# Substitutions in an antibody Fv against LEPBI_I0950

The starting design was an antibody Fv set against the putative regulatory protein LEPBI_I0950 from Leptospiraceae. Its CDR-H2 lay across a helix and a neighbouring strand surface, while CDR-H1, CDR-H3 and CDR-L3 gathered around a basic loop.

Target sequence: MSSFPVLNVGFSNVVFVSKILTILLADSAGAKRLRTEAKSENRLIDATCGRKTRSVLVLESGHILLSAIRPESLSKRLETGDNHIGEGEEESED

Starting design: VH: EVQLLESGGGLVRPGGSLRLSCAASEFTFDDYIMVWVRQAPGKGLEWVSAISDEDDFTYYADSVKSRFTISRDNSKNTLYLQMNSLRAEDTAVYYCARRSDSEDSMGSLWGRGTLVTVSS VL: QSVLTQPPSVSAAPGQKVAVSCSGSSSNIGRNYVSWYQQLPGTAPKLLIYDNNKRPSGIPDRFSGSKSGTSATLGITGLQTGDEADYYCGTIDSSNSNNVFGGGTRLTVL

Binder residues carry H: or L: for the heavy or light chain and are numbered sequentially along each; target residues have no prefix. All structures and binding outcomes here were predicted by a model, and none was measured.

## Trial 1: E to L at position H:54

H:E54 in CDR-H2 rested against K32 and R35 of the helix. Leucine was predicted to be beneficial and was carried forward. It touched the same residues, probably suiting their aliphatic stems better than a glutamate that formed no salt bridge.

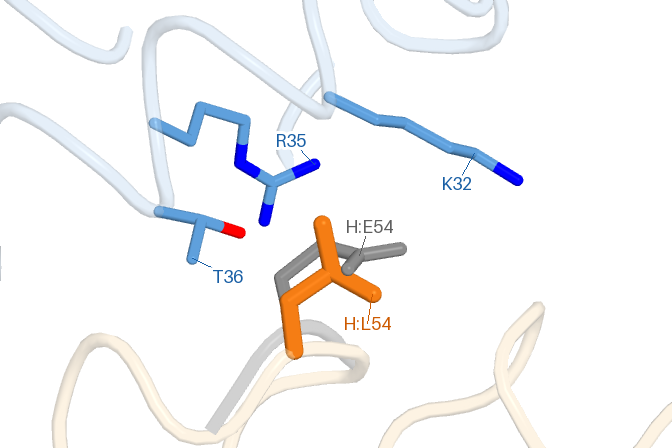
E to L at position H:54 beside K32, R35 and T36, with the old side chain gray, the new one orange and target residues blue. Each close-up shows one of several predicted models, with close polar atoms joined by dashes; the text follows the consensus of the predictions, so the two can differ.

## Trial 2: D to Q at position H:31

H:D31 in CDR-H1 formed a salt bridge with K32 but sat near the acidic D27. With glutamine, predicted binding was essentially unchanged, and the substitution was not kept. H:Q31 made a backbone hydrogen bond with K52. Losing both an attraction and a repulsion may have balanced out.

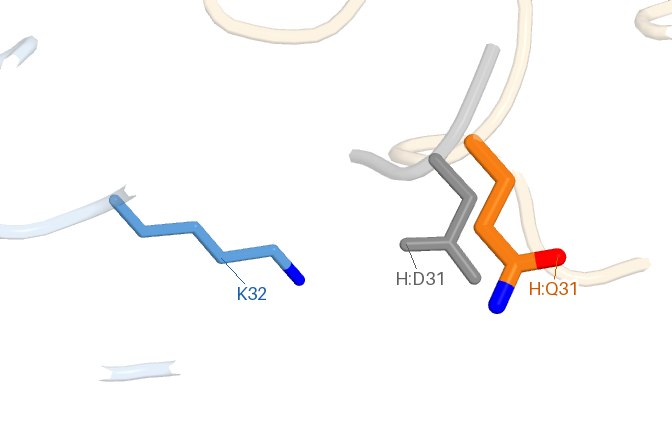
D to Q at position H:31, shown with K32.

## Trial 3: Y to Q at position H:59, K to R at L:54, S to R at L:97

H:Y59 in CDR-H2 hydrogen-bonded to D46 and T48 and lay against G50. L:S97 touched C49, while L:K54 had no lasting contact. The substitutions gave a predicted loss against the best design so far.

H:Q59 only grazed the loop, L:R97 still touched C49, and the binder shifted, drawing H:F57 away from L44, I45 and L66. That lost hydrophobic contact may explain the result.

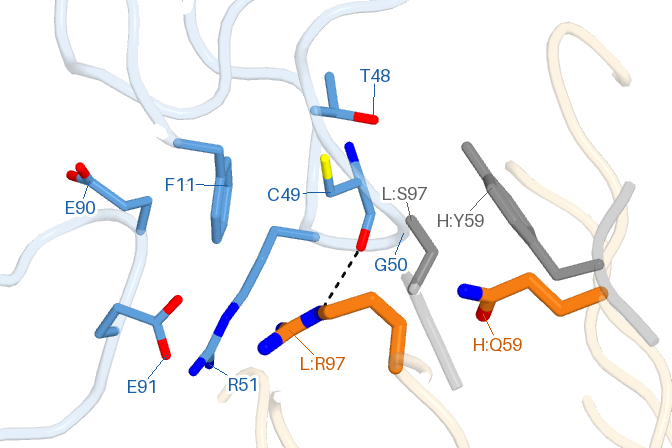
S to R at position L:97 and Y to Q at H:59, near T48, C49 and G50.

## Trial 4: I to Y at position H:33, F to G at H:57, E to L at H:103

H:I33 leaned on R51 and K52, H:F57 covered L44, I45, D46 and L66, and H:E103 paired with R70. The combination was predicted to be strongly deleterious.

H:Y33 added hydrogen bonds to R51 and T53, but glycine left the strand patch uncovered and H:L103 found no steady partner. The new bonds apparently could not repay those losses.

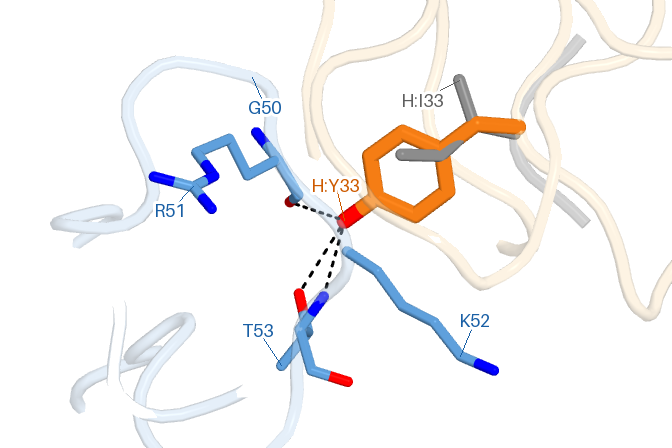
I to Y at position H:33, beside R51, K52 and T53.

## Trial 5: R to K at position H:99, Y to A at L:33, I to L at L:92

H:R99 in CDR-H3 hydrogen-bonded to the G50 backbone, L:Y33 contacted E91 and S92, and L:I92 met R51. The set was predicted to be neutral and was not adopted.

H:K99 and L:A33 only brushed the target, whereas L:L92 reached F11 as well as R51, perhaps compensating.

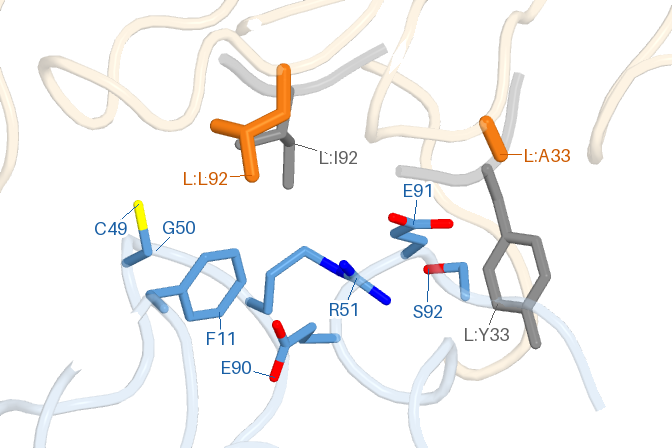
Y to A at position L:33 and I to L at L:92, with F11, R51, E91 and S92.

## Trial 6: S to N at position H:52, D to E at H:53, S to D at H:102

Neither serine had a steady partner, and H:D53 in CDR-H2 formed a salt bridge with R35. Predicted binding was reduced.

H:E53 kept the bridge and added hydrogen bonds to T53, H:N52 skimmed R35 and L66, and H:D102 made a backbone hydrogen bond with E93. These added contacts did not explain the loss.

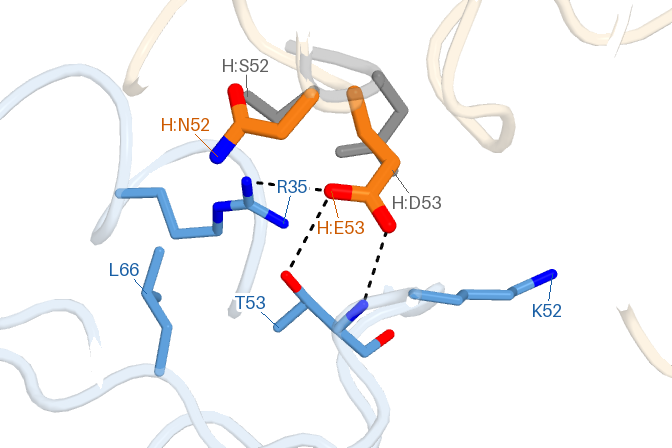
D to E at position H:53 and S to N at H:52, near R35, T53 and L66.

## Trial 7: Y to R at position H:59

Arginine alone replaced the tyrosine that engaged D46, T48 and G50. This was expected to hurt binding.

H:R59 formed a salt bridge with D46 but gave up the other contacts, and H:F57 moved from L44 and I45 toward T48 and G50. Charge pairing seemed a poor exchange for the tyrosine's fit.

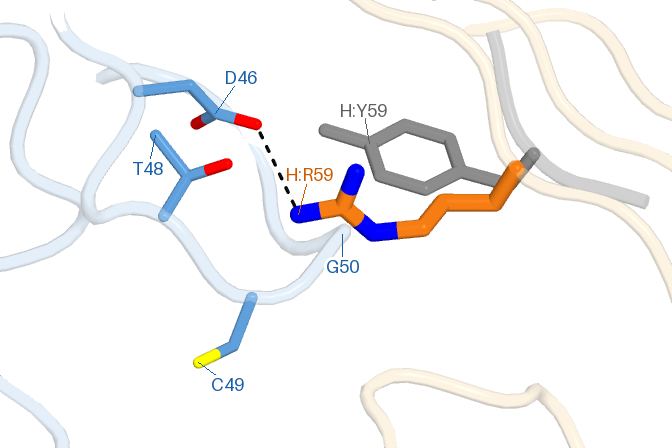
Y to R at position H:59, with D46, T48 and G50.

## Trial 8: F to H at position H:57

Histidine took the place of the phenylalanine spanning L44, I45, D46 and L66. The predicted loss was large.

H:H57 retained L44 and D46 but lost I45 and L66. A smaller, more polar ring probably matched this largely hydrophobic patch poorly.

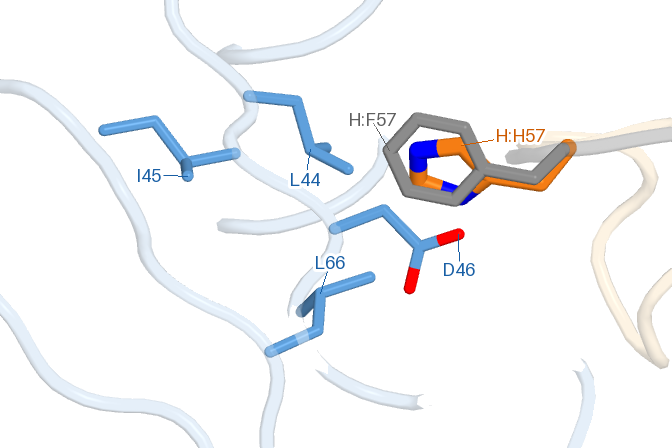
F to H at position H:57, against L44, I45, D46 and L66.

## Trial 9: I to F at position H:33, Y to K at H:59, R to A at H:99

All three original residues contacted the loop from G50 to K52, and H:Y59 also bonded to D46 and T48. Replacing them was predicted to be severely damaging.

The binder could not be placed reliably, so no new contacts were available to explain why.

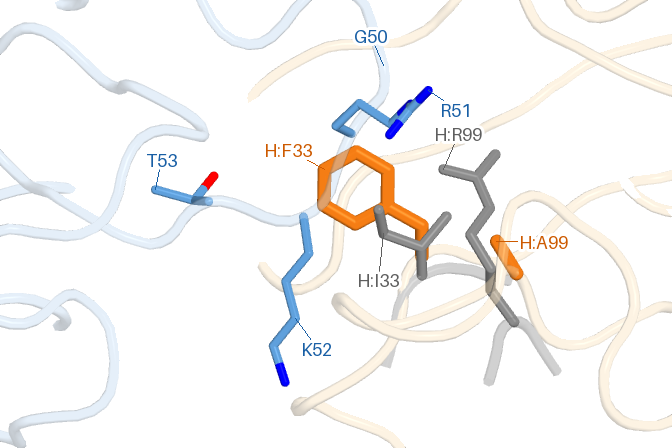
I to F at position H:33 and R to A at H:99, with G50, R51 and K52.

## Trial 10: L to N at position H:54, Y to W at H:59, N to D at L:32

H:L54 lay along K32 and R35, H:Y59 engaged D46, T48 and G50, and L:N32 lightly touched F11, R51 and E90. Together the substitutions were predicted to be deleterious.

H:N54 gained a hydrogen bond to T36 and L:D32 a salt bridge with R51. However, asparagine left K32, and tryptophan kept only G50. Losing helix contact and the tyrosine's hydrogen bonds likely outweighed the gains.

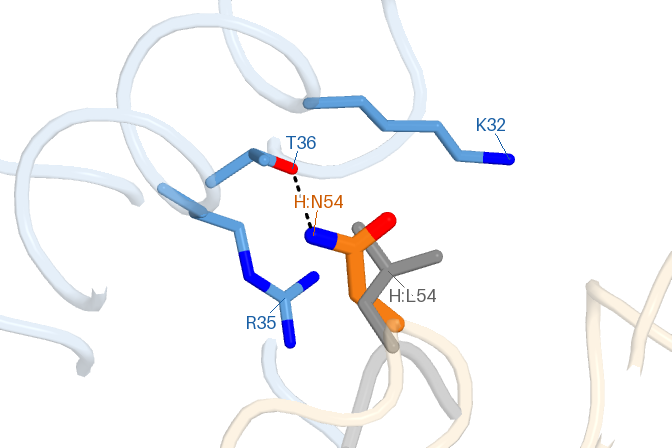
L to N at position H:54, beside K32, R35 and T36.

## Trial 11: D to E at position H:53, R to Q at H:99, E to S at H:103

H:D53 paired with R35, H:R99 bonded to the G50 backbone, and H:E103 paired with R70. The result was a predicted gain, and this became the best design so far.

The longer H:E53 held R35 while reaching the T53 backbone, H:Q99 preserved the G50 bond, and H:D30 gained a salt bridge with K32. H:S103 had no steady contact. Removing a positive charge near the basic loop may have helped, but no substitution was isolated, and H:E53 had also appeared in the predicted loss of trial 6.

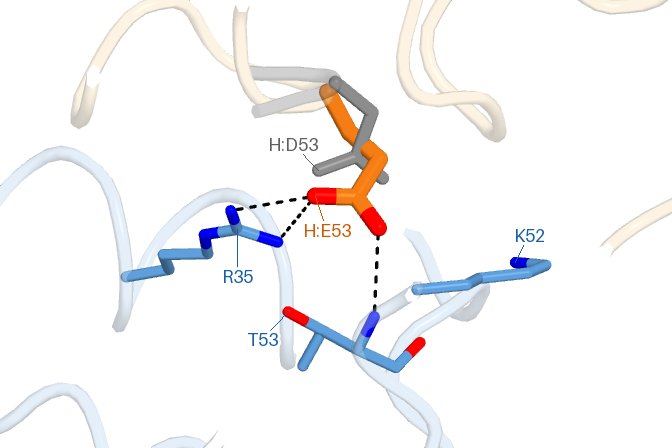
D to E at position H:53, with R35, K52 and T53.

## Trial 12: I to V at position H:33, S to G at H:52, F to T at H:57

H:I33 contacted R51 and K52, H:S52 grazed R35, and H:F57 now covered L44 and D46. Shrinking all three greatly reduced predicted binding.

H:V33 lost R51, H:T57 lost L44, and the binder shifted. Loss of the phenyl ring was a plausible contributor, consistent with trials 4 and 8.

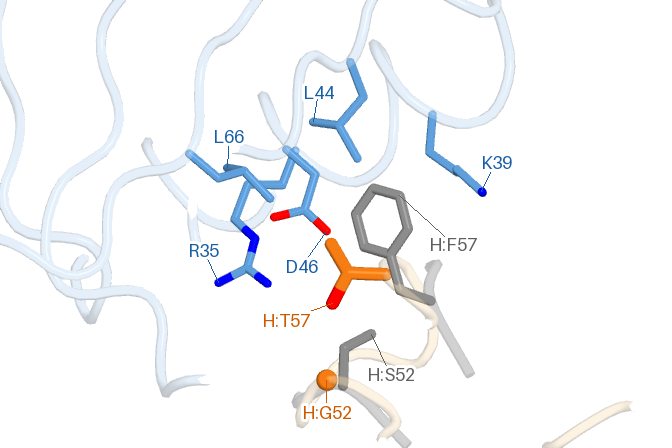
F to T at position H:57 and S to G at H:52, near R35, L44 and D46.

## Trial 13: L to I at position H:54, Q to R at H:99, N to S at L:53

H:L54 touched K32 and R35, H:Q99 bonded to G50, and L:N53 had no stable partner. These substitutions were expected to hurt considerably.

H:I54 lost K32, while H:R99 kept the G50 bond. Isoleucine's branching near the backbone, the restored positive charge, or both may have been responsible.

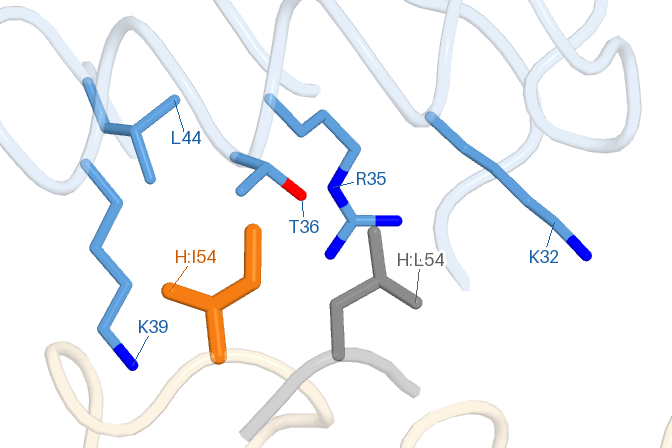
L to I at position H:54, beside K32, R35 and T36.

## Trial 14: D to S at position H:31, I to L at H:33, E to D at H:53

H:D31 contacted D27, K32 and K52, H:I33 met R51 and K52, and H:E53 linked R35 with T53. A large predicted loss followed.

H:S31 lost the K32 salt bridge, and H:D53 kept R35 but missed T53 and sat near the like-charged D27. H:L33 stayed on the loop, yet the binder shifted and H:Q99 lost its G50 bond. A weakened polar network was the likely cause.

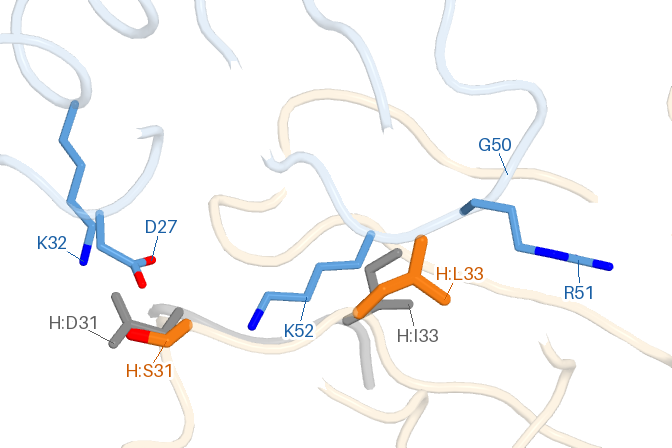
D to S at position H:31 and I to L at H:33, with D27, K32, R51 and K52.

## Trial 15: D to E at position H:30, Y to F at L:33, I to S at L:92

H:D30 lay against and paired with K32. L:Y33 and L:I92 both pressed on R51, and the tyrosine hydrogen-bonded to S92. The set was predicted to be highly damaging.

H:E30 kept the salt bridge, L:F33 contacted E91 instead of R51 and S92, and L:S92 hydrogen-bonded to R51. That bond may have been a poor replacement for nonpolar contact around the arginine.

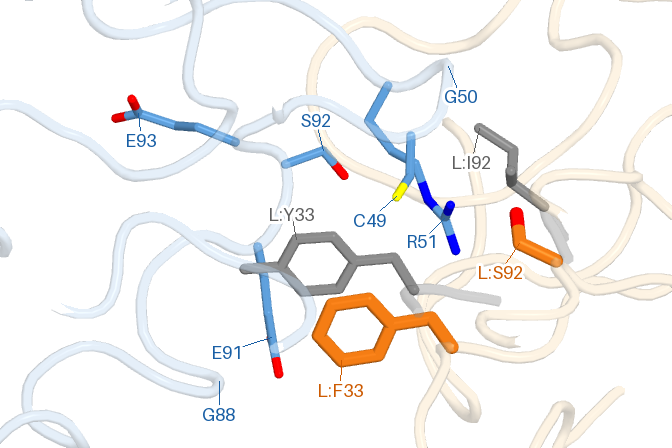
Y to F at position L:33 and I to S at L:92, near R51, E91 and S92.

## The final design and what the target wants

The best design overall came from trial 11 and carried H:E53, H:L54, H:Q99 and H:S103. Its predicted binding was greatly improved over the start, and its interface was modelled with confidence.

Final design: VH: EVQLLESGGGLVRPGGSLRLSCAASEFTFDDYIMVWVRQAPGKGLEWVSAISELDDFTYYADSVKSRFTISRDNSKNTLYLQMNSLRAEDTAVYYCARQSDSSDSMGSLWGRGTLVTVSS VL: QSVLTQPPSVSAAPGQKVAVSCSGSSSNIGRNYVSWYQQLPGTAPKLLIYDNNKRPSGIPDRFSGSKSGTSATLGITGLQTGDEADYYCGTIDSSNSNNVFGGGTRLTVL

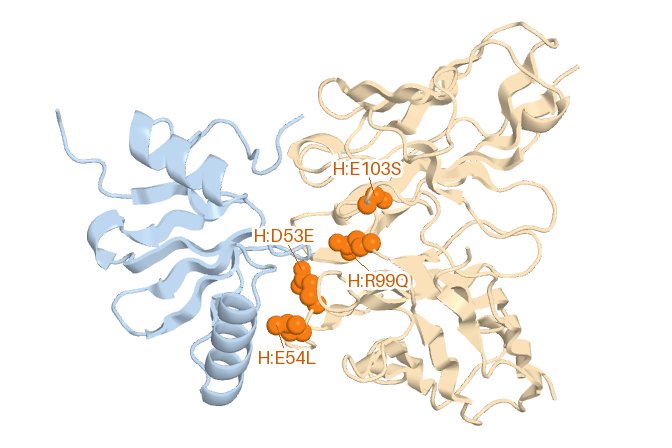
The final complex, with the target pale blue, the binder pale orange and side chains that differ from the start as orange spheres.

The predictions favored an interface built on CDR-H2. Single substitutions supported leucine at H:54 against K32 and R35, phenylalanine at H:57 over L44, and tyrosine at H:59 between D46 and G50.

Less directly, combined substitutions favored glutamate at H:53 to span R35 and T53, neutral glutamine at H:99 to bond with G50, and H:I33 and a nonpolar residue at L:92 against R51. The predictions argued against small or polar residues at H:57, replacing H:Y59, and trading close hydrophobic contact for an extra hydrogen bond or salt bridge.